The target is a TOBE domain-containing protein from the cyanobacterium Nostoc, possibly just one domain of it. The binder is a 125-residue nanobody.

Target sequence: MNFISVTVSAVNDSGATVRLPGDATVMIPVKPKTLSVWDRATLGIRPKHLRLDRNNPSVNGEVLVVERLGKETYLYIKIAGGETIVVQTDGDNPARIHDYVPIYINGELCHLFDQKGEVIPKLMVIT

Starting nanobody: QVQLVESGGGLVQAGGSLRLACIASGRTLINYAVAWFRQAPGKEREFVAAIIVKYGLTYYGESVKGRFTISRDNAKNTVYLQMNRLKPEDTAVYFCAAVKSFGQPGPFPALYDFWGQGTQVTVSS

Predicted complex (target, then binder):
């Protein structure tokens, strides 16, 4: 799982908006009960839930390592203003070391952790 | 299977430097992420820094960024923490921890399977 240091920028009934390094924002559908604007938190997302996406990028980064495992390729990417994250892609992805790539972060696939490392519950669909 | 021993702790004046070592035995660290955590009395363990040993990719806690440097020596199976411009607030027991590397090393102690016994760092004013 990737872990990205974030700050809460907005809270409402739909969840929390967090600000990443480099000032990009992501809305995460979490229960807002214990969150306040300016709280520090940690965003978690699995490598397989990140996508390279030129049309709807959340952040950009530089590819530092390409690990090719046949069916899968793992890209180690330093995001602008932030940490190095891992993106899992198809094994035939043409990305190379030093490529600058756009990354989409789907807030529905993110987890949010407080400063104690406890997961903030996601909003549940009640039917 | 991997055993970790910290060394290099001690007493230092504010503004000084120390170099901690995390020496591993039992297995090589090449396929591990190694992190340093610290714990002051009455406080929770705080993430300090981490390295993906295979690739040399480094991560730092906000409070130490720019002052501390994590590095590796694969021939000695050792990870180092160079601590510069030390402050009284850096006073803590420093622990090294390891986990088999897959993706980014996380900032939470529960993510790490192997722990050293810790080394005391005391920074006097």
């Amino acid at each position: 799982m990737n872990f990205i240091s974030v700050t809460v920028s907005a809270v409402n009934d739909s969840g929390a908006t967090v600000r990443l390094p480099g000032d990009a924002t992501v809305m995460i559908p979490v229960k807002p009960k214990t969150l306040s604007v300016w709280d520090r938190a940690t965003l978690g997302i699995r490598p397989k839930h990140l996508r390279l996406d030129r049309n709807n990028p959340s952040v950009n980064g530089e590819v530092l390592v390409v690990e090719r495992l046949g069916k899968e390729t793992y890209l180690y990417i330093k995001i602008a203003g932030g940490e190095t994250i891992v993106v899992q892609t198809d094994g035939d992805n043409p990305a190379r070391i030093h490529d600058y790539v756009p990354i989409y972060i789907n807030g529905e696939l993110c987890h949010l952790f407080d400063q104690k490392g406890e997961v903030i519950p996601k909003l549940m669909v009640i039917t | 299977q991997v055993q970790l021993v910290e060394s290099g702790g001690g007493l230092v004046q504010a503004g000084g430097s120390l170099r901690l070592a995390c020496i591993a035995s039992g297995r090589t660290l090449i396929n591990y992420a190694v992190a340093w955590f610290r714990q002051a009395p009455g406080k929770e363990r705080e993430f300090v820094a981490a390295i993906i040993v295979k690739y040399g990719l480094t991560y730092y806690g906000e409070s130490v960024k720019g002052r501390f440097t994590i590095s590796r020596d694969n021939a000695k199976n050792t990870v180092y923490l160079q601590m510069n411009r030390l402050k009284p607030e850096d006073t803590a027991v420093y622990f090294c921890a390891a986990v088999k590397s897959f993706g980014q090393p996380g900032p939470f102690p529960a993510l790490y399977d192997f722990w050293g016994q810790g080394t005391q760092v005391t920074v006097s004013s």

The site is largely strand surface, taking in the target's Phe3, Thr42, Glu67, Tyr74, Tyr76, Thr84 and Phe113, and the nanobody meets it with CDR2 and CDR3. Numbering is sequential along each chain and follows no antibody scheme. All structures and binding outcomes here are computed, not measured.

## Variant 1: position 57

The first mutation, p.Leu57Phe, replaces a CDR2 leucine that rests on the target's Tyr76. It is expected to hurt, so the starting design remains the current lead. The ring reaches target Leu64, Val65 and Thr84 as well as Tyr76, but the binder's Ile52 loses Tyr76, suggesting that the extra bulk crowds a neighbor out.

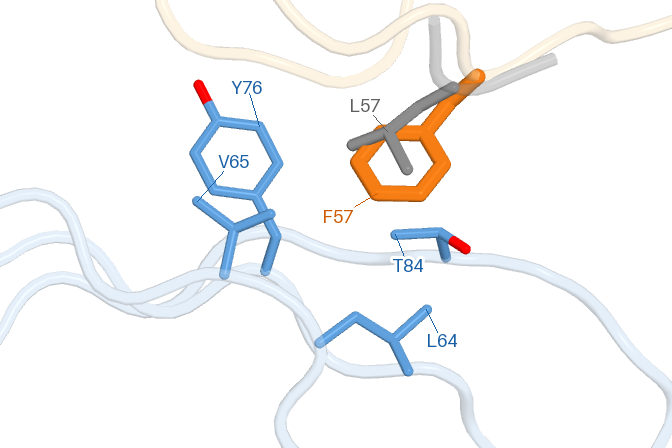
Close-up of p.Leu57Phe, with the old side chain gray, the new one orange, and target Leu64, Val65, Tyr76 and Thr84 blue. These views use one predicted model apiece and draw its polar contacts as dashes; the description keeps to bonds found in a majority of the models.

## Variant 2: positions 106 and 108

In CDR3, p.Gly106Ser/Phe108Gln changes a glycine that grazes target Phe3 and a ring lying against target Phe3, Thr42, Phe113 and Gly117. The pair is expected to hurt badly, and no reliable pose emerges. A polar amide probably suits this aromatic patch poorly, though the serine could also restrict the loop.

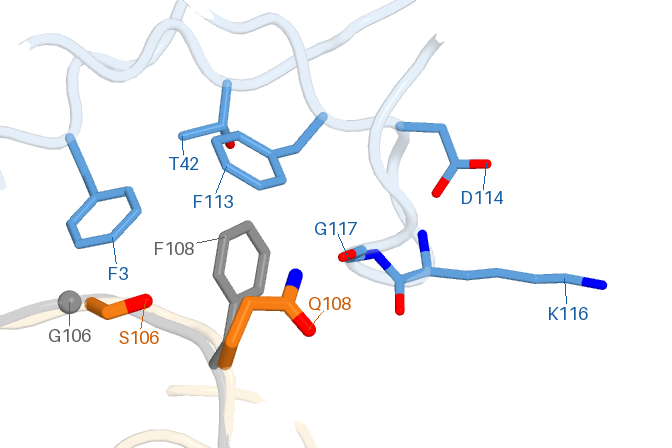
p.Gly106Ser/Phe108Gln laid onto the earlier pose, near target Phe3, Thr42, Phe113 and Gly117.

## Variant 3: positions 59 and 108

With p.Tyr59Phe/Phe108Leu, the same ring changes along with a CDR2 tyrosine that contacts target Thr84 and hydrogen-bonds to its backbone. Again we expect it to hurt severely. The complex cannot be placed with confidence, and either the missing hydroxyl or the missing ring could be responsible.

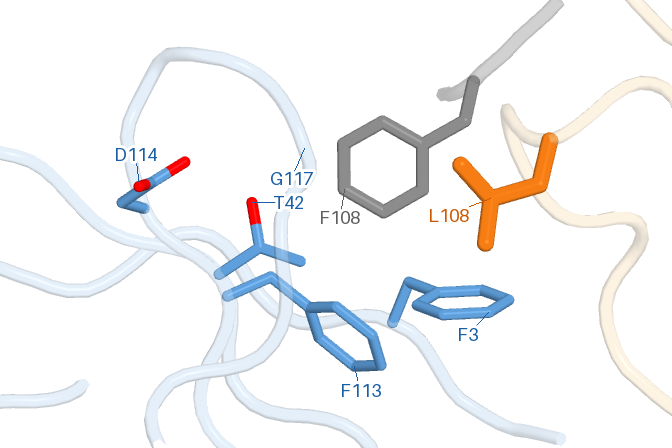
p.Phe108Leu beside target Phe3, Thr42, Phe113 and Gly117.

## Variant 4: position 103

Next, p.Gly103Gln adds a side chain where CDR3 only brushes target Tyr76 and Val86. This is expected to help, and the variant becomes the current lead. The glutamine hydrogen-bonds to the backbone of target Met1 and leans on target Pro47, while the backbone of binder Phe102 gains a hydrogen bond to Tyr76. These likely anchor the loop better.

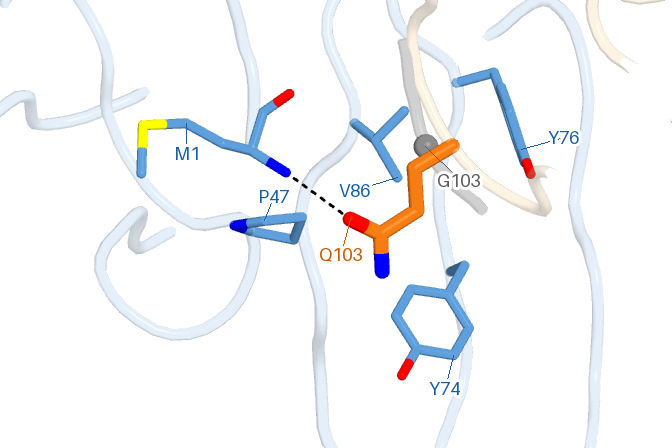
p.Gly103Gln among target Met1, Pro47, Tyr74, Tyr76 and Val86.

## Variant 5: position 55

The CDR2 tyrosine replaced in p.Tyr55Ser sits against target Val65, Glu67 and Tyr76 and hydrogen-bonds to Glu67. The swap is expected to hurt a great deal, leaving no trustworthy pose. Serine keeps a hydroxyl but is presumably too short to deliver it or cover that surface.

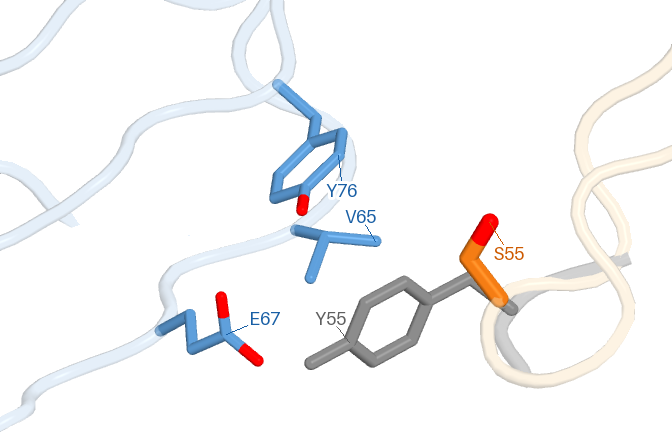
p.Tyr55Ser laid onto the earlier pose, by target Val65, Glu67 and Tyr76.

## Variant 6: position 55

In p.Tyr55Leu, an aliphatic side chain replaces that tyrosine against target Val65, Glu67 and Tyr76. This too is expected to hurt greatly, with the docking left uncertain. Hydrophobicity alone seems insufficient, as leucine offers neither a flat ring nor a donor for Glu67.

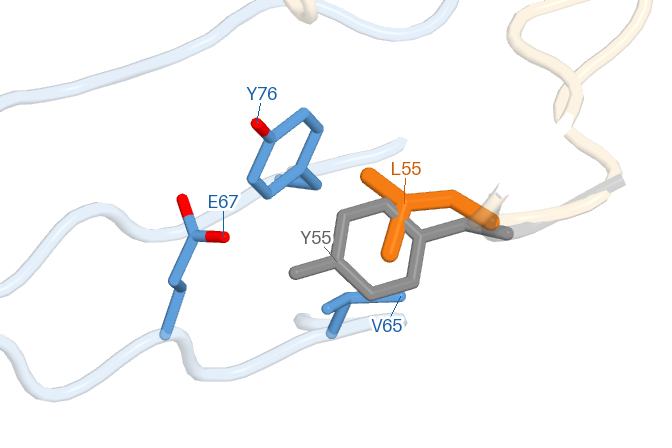
p.Tyr55Leu laid onto the earlier pose, by target Val65, Glu67 and Tyr76.

## Variant 7: positions 55 and 104

Now p.Tyr55His/Gln104Leu changes the tyrosine together with a CDR3 glutamine that touches target Asn2 and Phe3 and hydrogen-bonds to the Phe3 backbone. Together they are expected to hurt heavily, and no dependable pose results. Histidine may lack tyrosine's reach, but leucine also removes a polar group, so the cause is ambiguous.

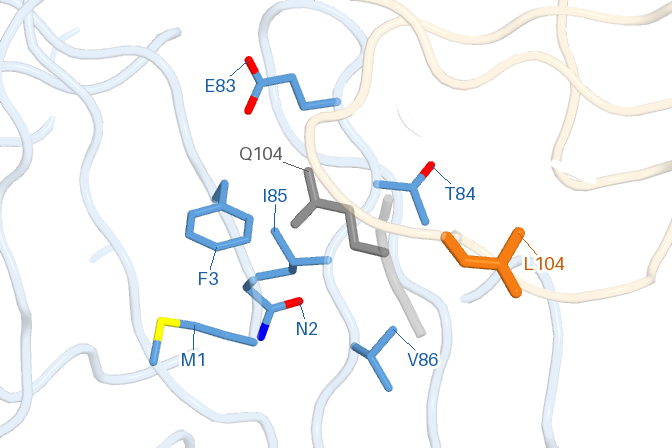
p.Gln104Leu near target Met1, Asn2, Phe3 and Thr84.

## Variant 8: position 108

A single mutation, p.Phe108Ile, replaces the ring spanning target Phe3, Thr42, Phe113 and Gly117. Expect it to hurt badly. Isoleucine keeps only Phe3; binder Gln104 stops packing there, and binder Lys54 loses its salt bridge to target Glu67. The broad ring apparently helps seat both loops.

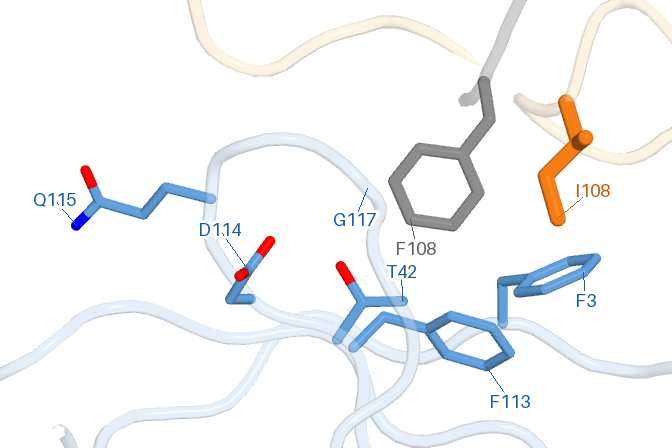
p.Phe108Ile beside target Phe3, Thr42, Phe113 and Gly117.

## Variant 9: positions 59 and 108

The pair p.Tyr59Trp/Phe108Gly enlarges the residue on target Thr84 and strips the side chain from the target's Phe113 patch. It is expected to hurt severely, and the pose is unresolved. Emptying that patch could be enough, so we learn little about tryptophan.

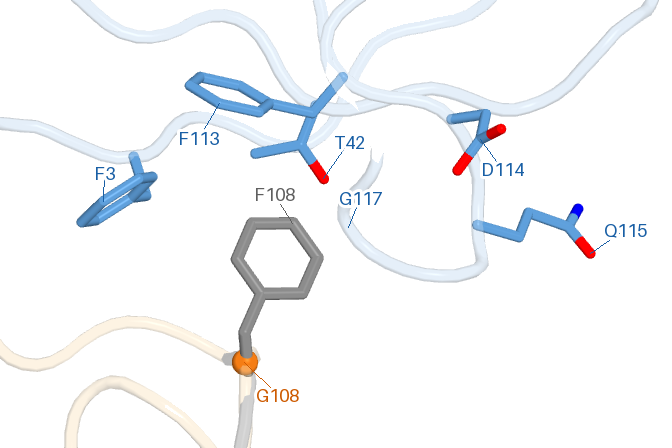
p.Phe108Gly laid onto the earlier pose, near target Phe3, Thr42, Phe113 and Gly117.

## Variant 10: positions 102 and 104

In p.Phe102Arg/Gln104Ser, the outgoing phenylalanine hydrogen-bonds through its backbone to target Tyr76, and the glutamine engages target Asn2 and Phe3. The combination is expected to help and takes over as the current lead. Arg102 keeps the backbone bond, Ser104 hydrogen-bonds to Asn2, and binder Gln103 settles against target Met1. A positive charge near target Glu67 and a compact polar residue are both plausible gains, but neither is tested alone.

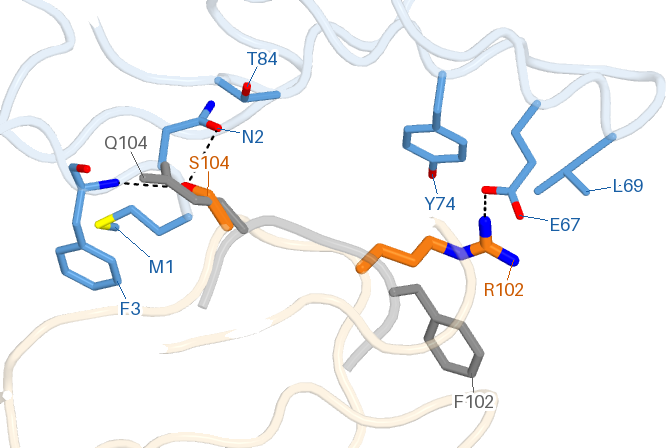
p.Phe102Arg/Gln104Ser with target Met1, Asn2, Phe3, Glu67 and Tyr74.

## Variant 11: positions 108 and 111

Both residues replaced in p.Phe108Leu/Leu111Arg contact target Phe3, and the ring also covers Thr42, Phe113 and Gly117. The changes are expected to hurt considerably. Leu108 keeps all but Gly117, Arg111 touches Phe3 and Phe113, and new contacts form elsewhere. However, binder Ser104 loses its bond to target Asn2, and binder Pro107 leaves Phe3. The contacts do not explain so large a drop.

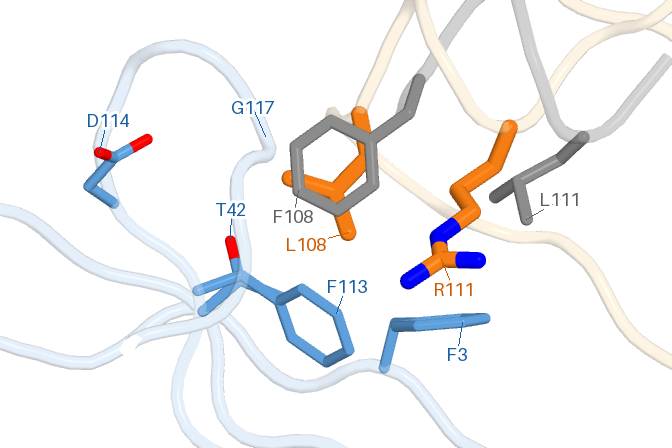
p.Phe108Leu/Leu111Arg against target Phe3, Thr42, Phe113 and Gly117.

## Variant 12: positions 57 and 102

Here p.Leu57Ile/Arg102Val alters a leucine lying on target Leu64 and Tyr76, and the arginine whose backbone bonds to Tyr76. It is expected to make little difference, so the current lead stays. Ile57 trades Leu64 for target Thr84, and Val102 makes no lasting contact. Binder Gln103 moves from target Met1 to Tyr74 and Val86, while binder Ser104 loses its bond to target Asn2. Gains and losses may cancel.

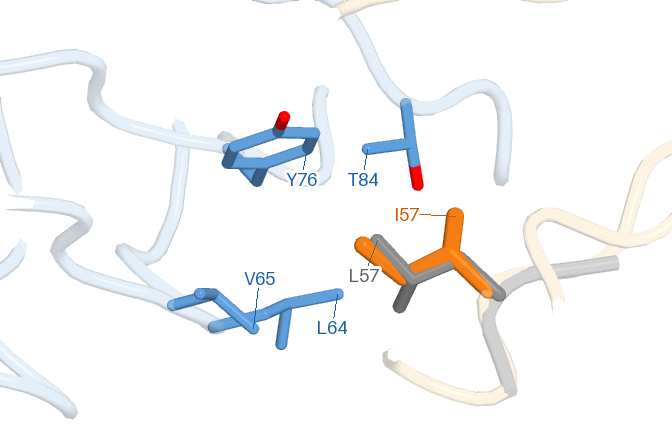
p.Leu57Ile among target Leu64, Val65, Tyr76 and Thr84.

## Variant 13: positions 107 and 111

The proline and leucine changed in p.Pro107Leu/Leu111Lys both rest on target Phe3. Replacing them is expected to hurt sharply. Leu107 finds no stable partner and Lys111 only skims Phe3. Lost loop rigidity, lost nonpolar cover, or both could account for it.

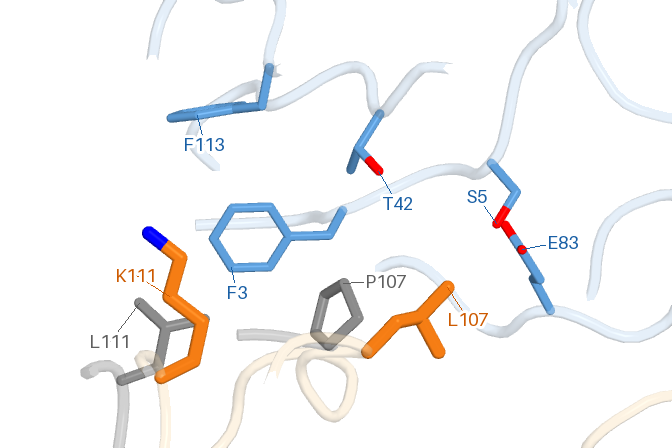
p.Pro107Leu/Leu111Lys near target Phe3, Thr42 and Phe113.

## Variant 14: positions 57 and 103

With p.Leu57Ile/Gln103Gly, the leucine on target Leu64 and Tyr76 changes again, and the glutamine bonded to target Met1 reverts. This is expected to help, and both mutations enter the current lead.

Ile57 lies on target Tyr76 and Thr84, while Gly103 makes only glancing contacts. Binder Arg102 now pairs backbone to backbone with Met1, and the bond from binder Ser104 to target Asn2 becomes a backbone one, although binder Pro107 and Phe108 ease off target Phe3. Glutamine was favored with different neighbors; now glycine may let the main chain do the anchoring. Isoleucine could share the credit.

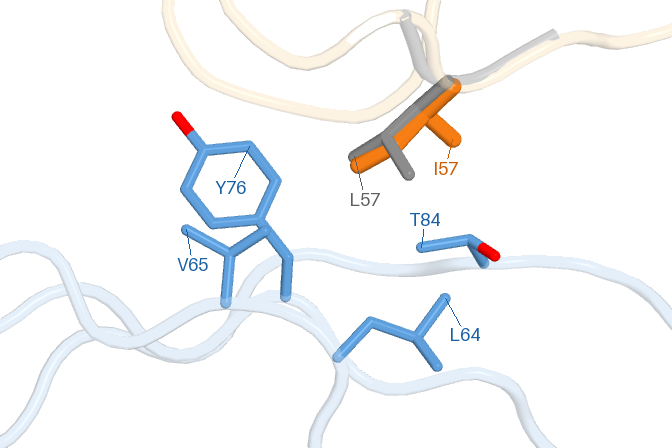
p.Leu57Ile beside target Leu64, Val65, Tyr76 and Thr84.

## Variant 15: positions 105 and 107

In p.Pro105Tyr/Pro107Gln, both prolines lightly touch target Phe3, and Pro107 also grazes Thr42. Their replacement is expected to hurt greatly. Tyr105 only skims the target's N-terminus. Gln107 and binder Phe108 pack against Phe3, but the pose shifts, and binder Arg102 loses its Met1 bond, its salt bridge to target Glu67 and its contact with target Tyr74. The prolines probably hold the loop in shape.

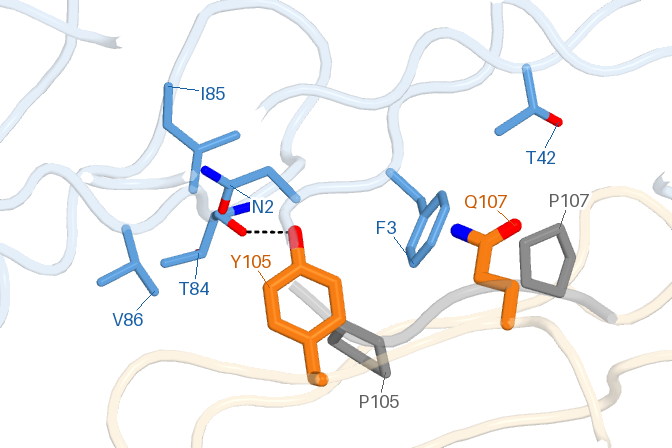
p.Pro105Tyr/Pro107Gln near target Asn2, Phe3, Thr42 and Thr84.

## What this target wants

The best design is variant 14, which differs from the start by p.Leu57Ile/Phe102Arg/Gln104Ser. It is predicted to bind far better than the start, with a confidently modelled interface.

Final nanobody: QVQLVESGGGLVQAGGSLRLACIASGRTLINYAVAWFRQAPGKEREFVAAIIVKYGITYYGESVKGRFTISRDNAKNTVYLQMNRLKPEDTAVYFCAAVKSRGSPGPFPALYDFWGQGTQVTVSS

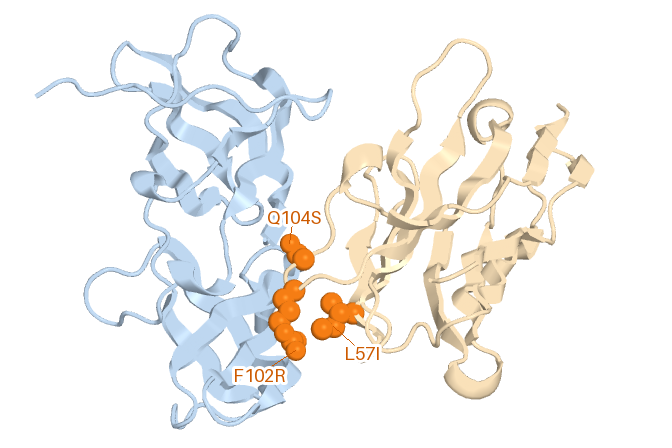
The whole final complex, with the target pale blue, the binder pale orange, and side chains that differ from the start as orange spheres.

In CDR2, the predictions favor tyrosine at 55, whose ring covers target Val65 and Tyr76 while its hydroxyl can reach Glu67. They favor aliphatic side chains around Tyr76, as with binder Ile52 and Ile57, over phenylalanine at 57. Binder Lys54 pairs with Glu67 and Tyr59 bonds to the target's Thr84 backbone, though neither is tested alone.

In CDR3, they favor phenylalanine at 108, against target Thr42, Phe113, Lys116 and Gly117; every variant replacing it is expected to hurt badly. The Arg102, Gly103 and Ser104 stretch is favored as a unit, offering another positive charge to Glu67 and hydrogen bonds along the target's N-terminus.

The predictions argue against shrinking the binder's rings at 55 and 108. Less certainly, since these changes come only in pairs, they discourage replacing the prolines at 105 and 107 or putting a positive charge in place of Leu111 on target Phe3.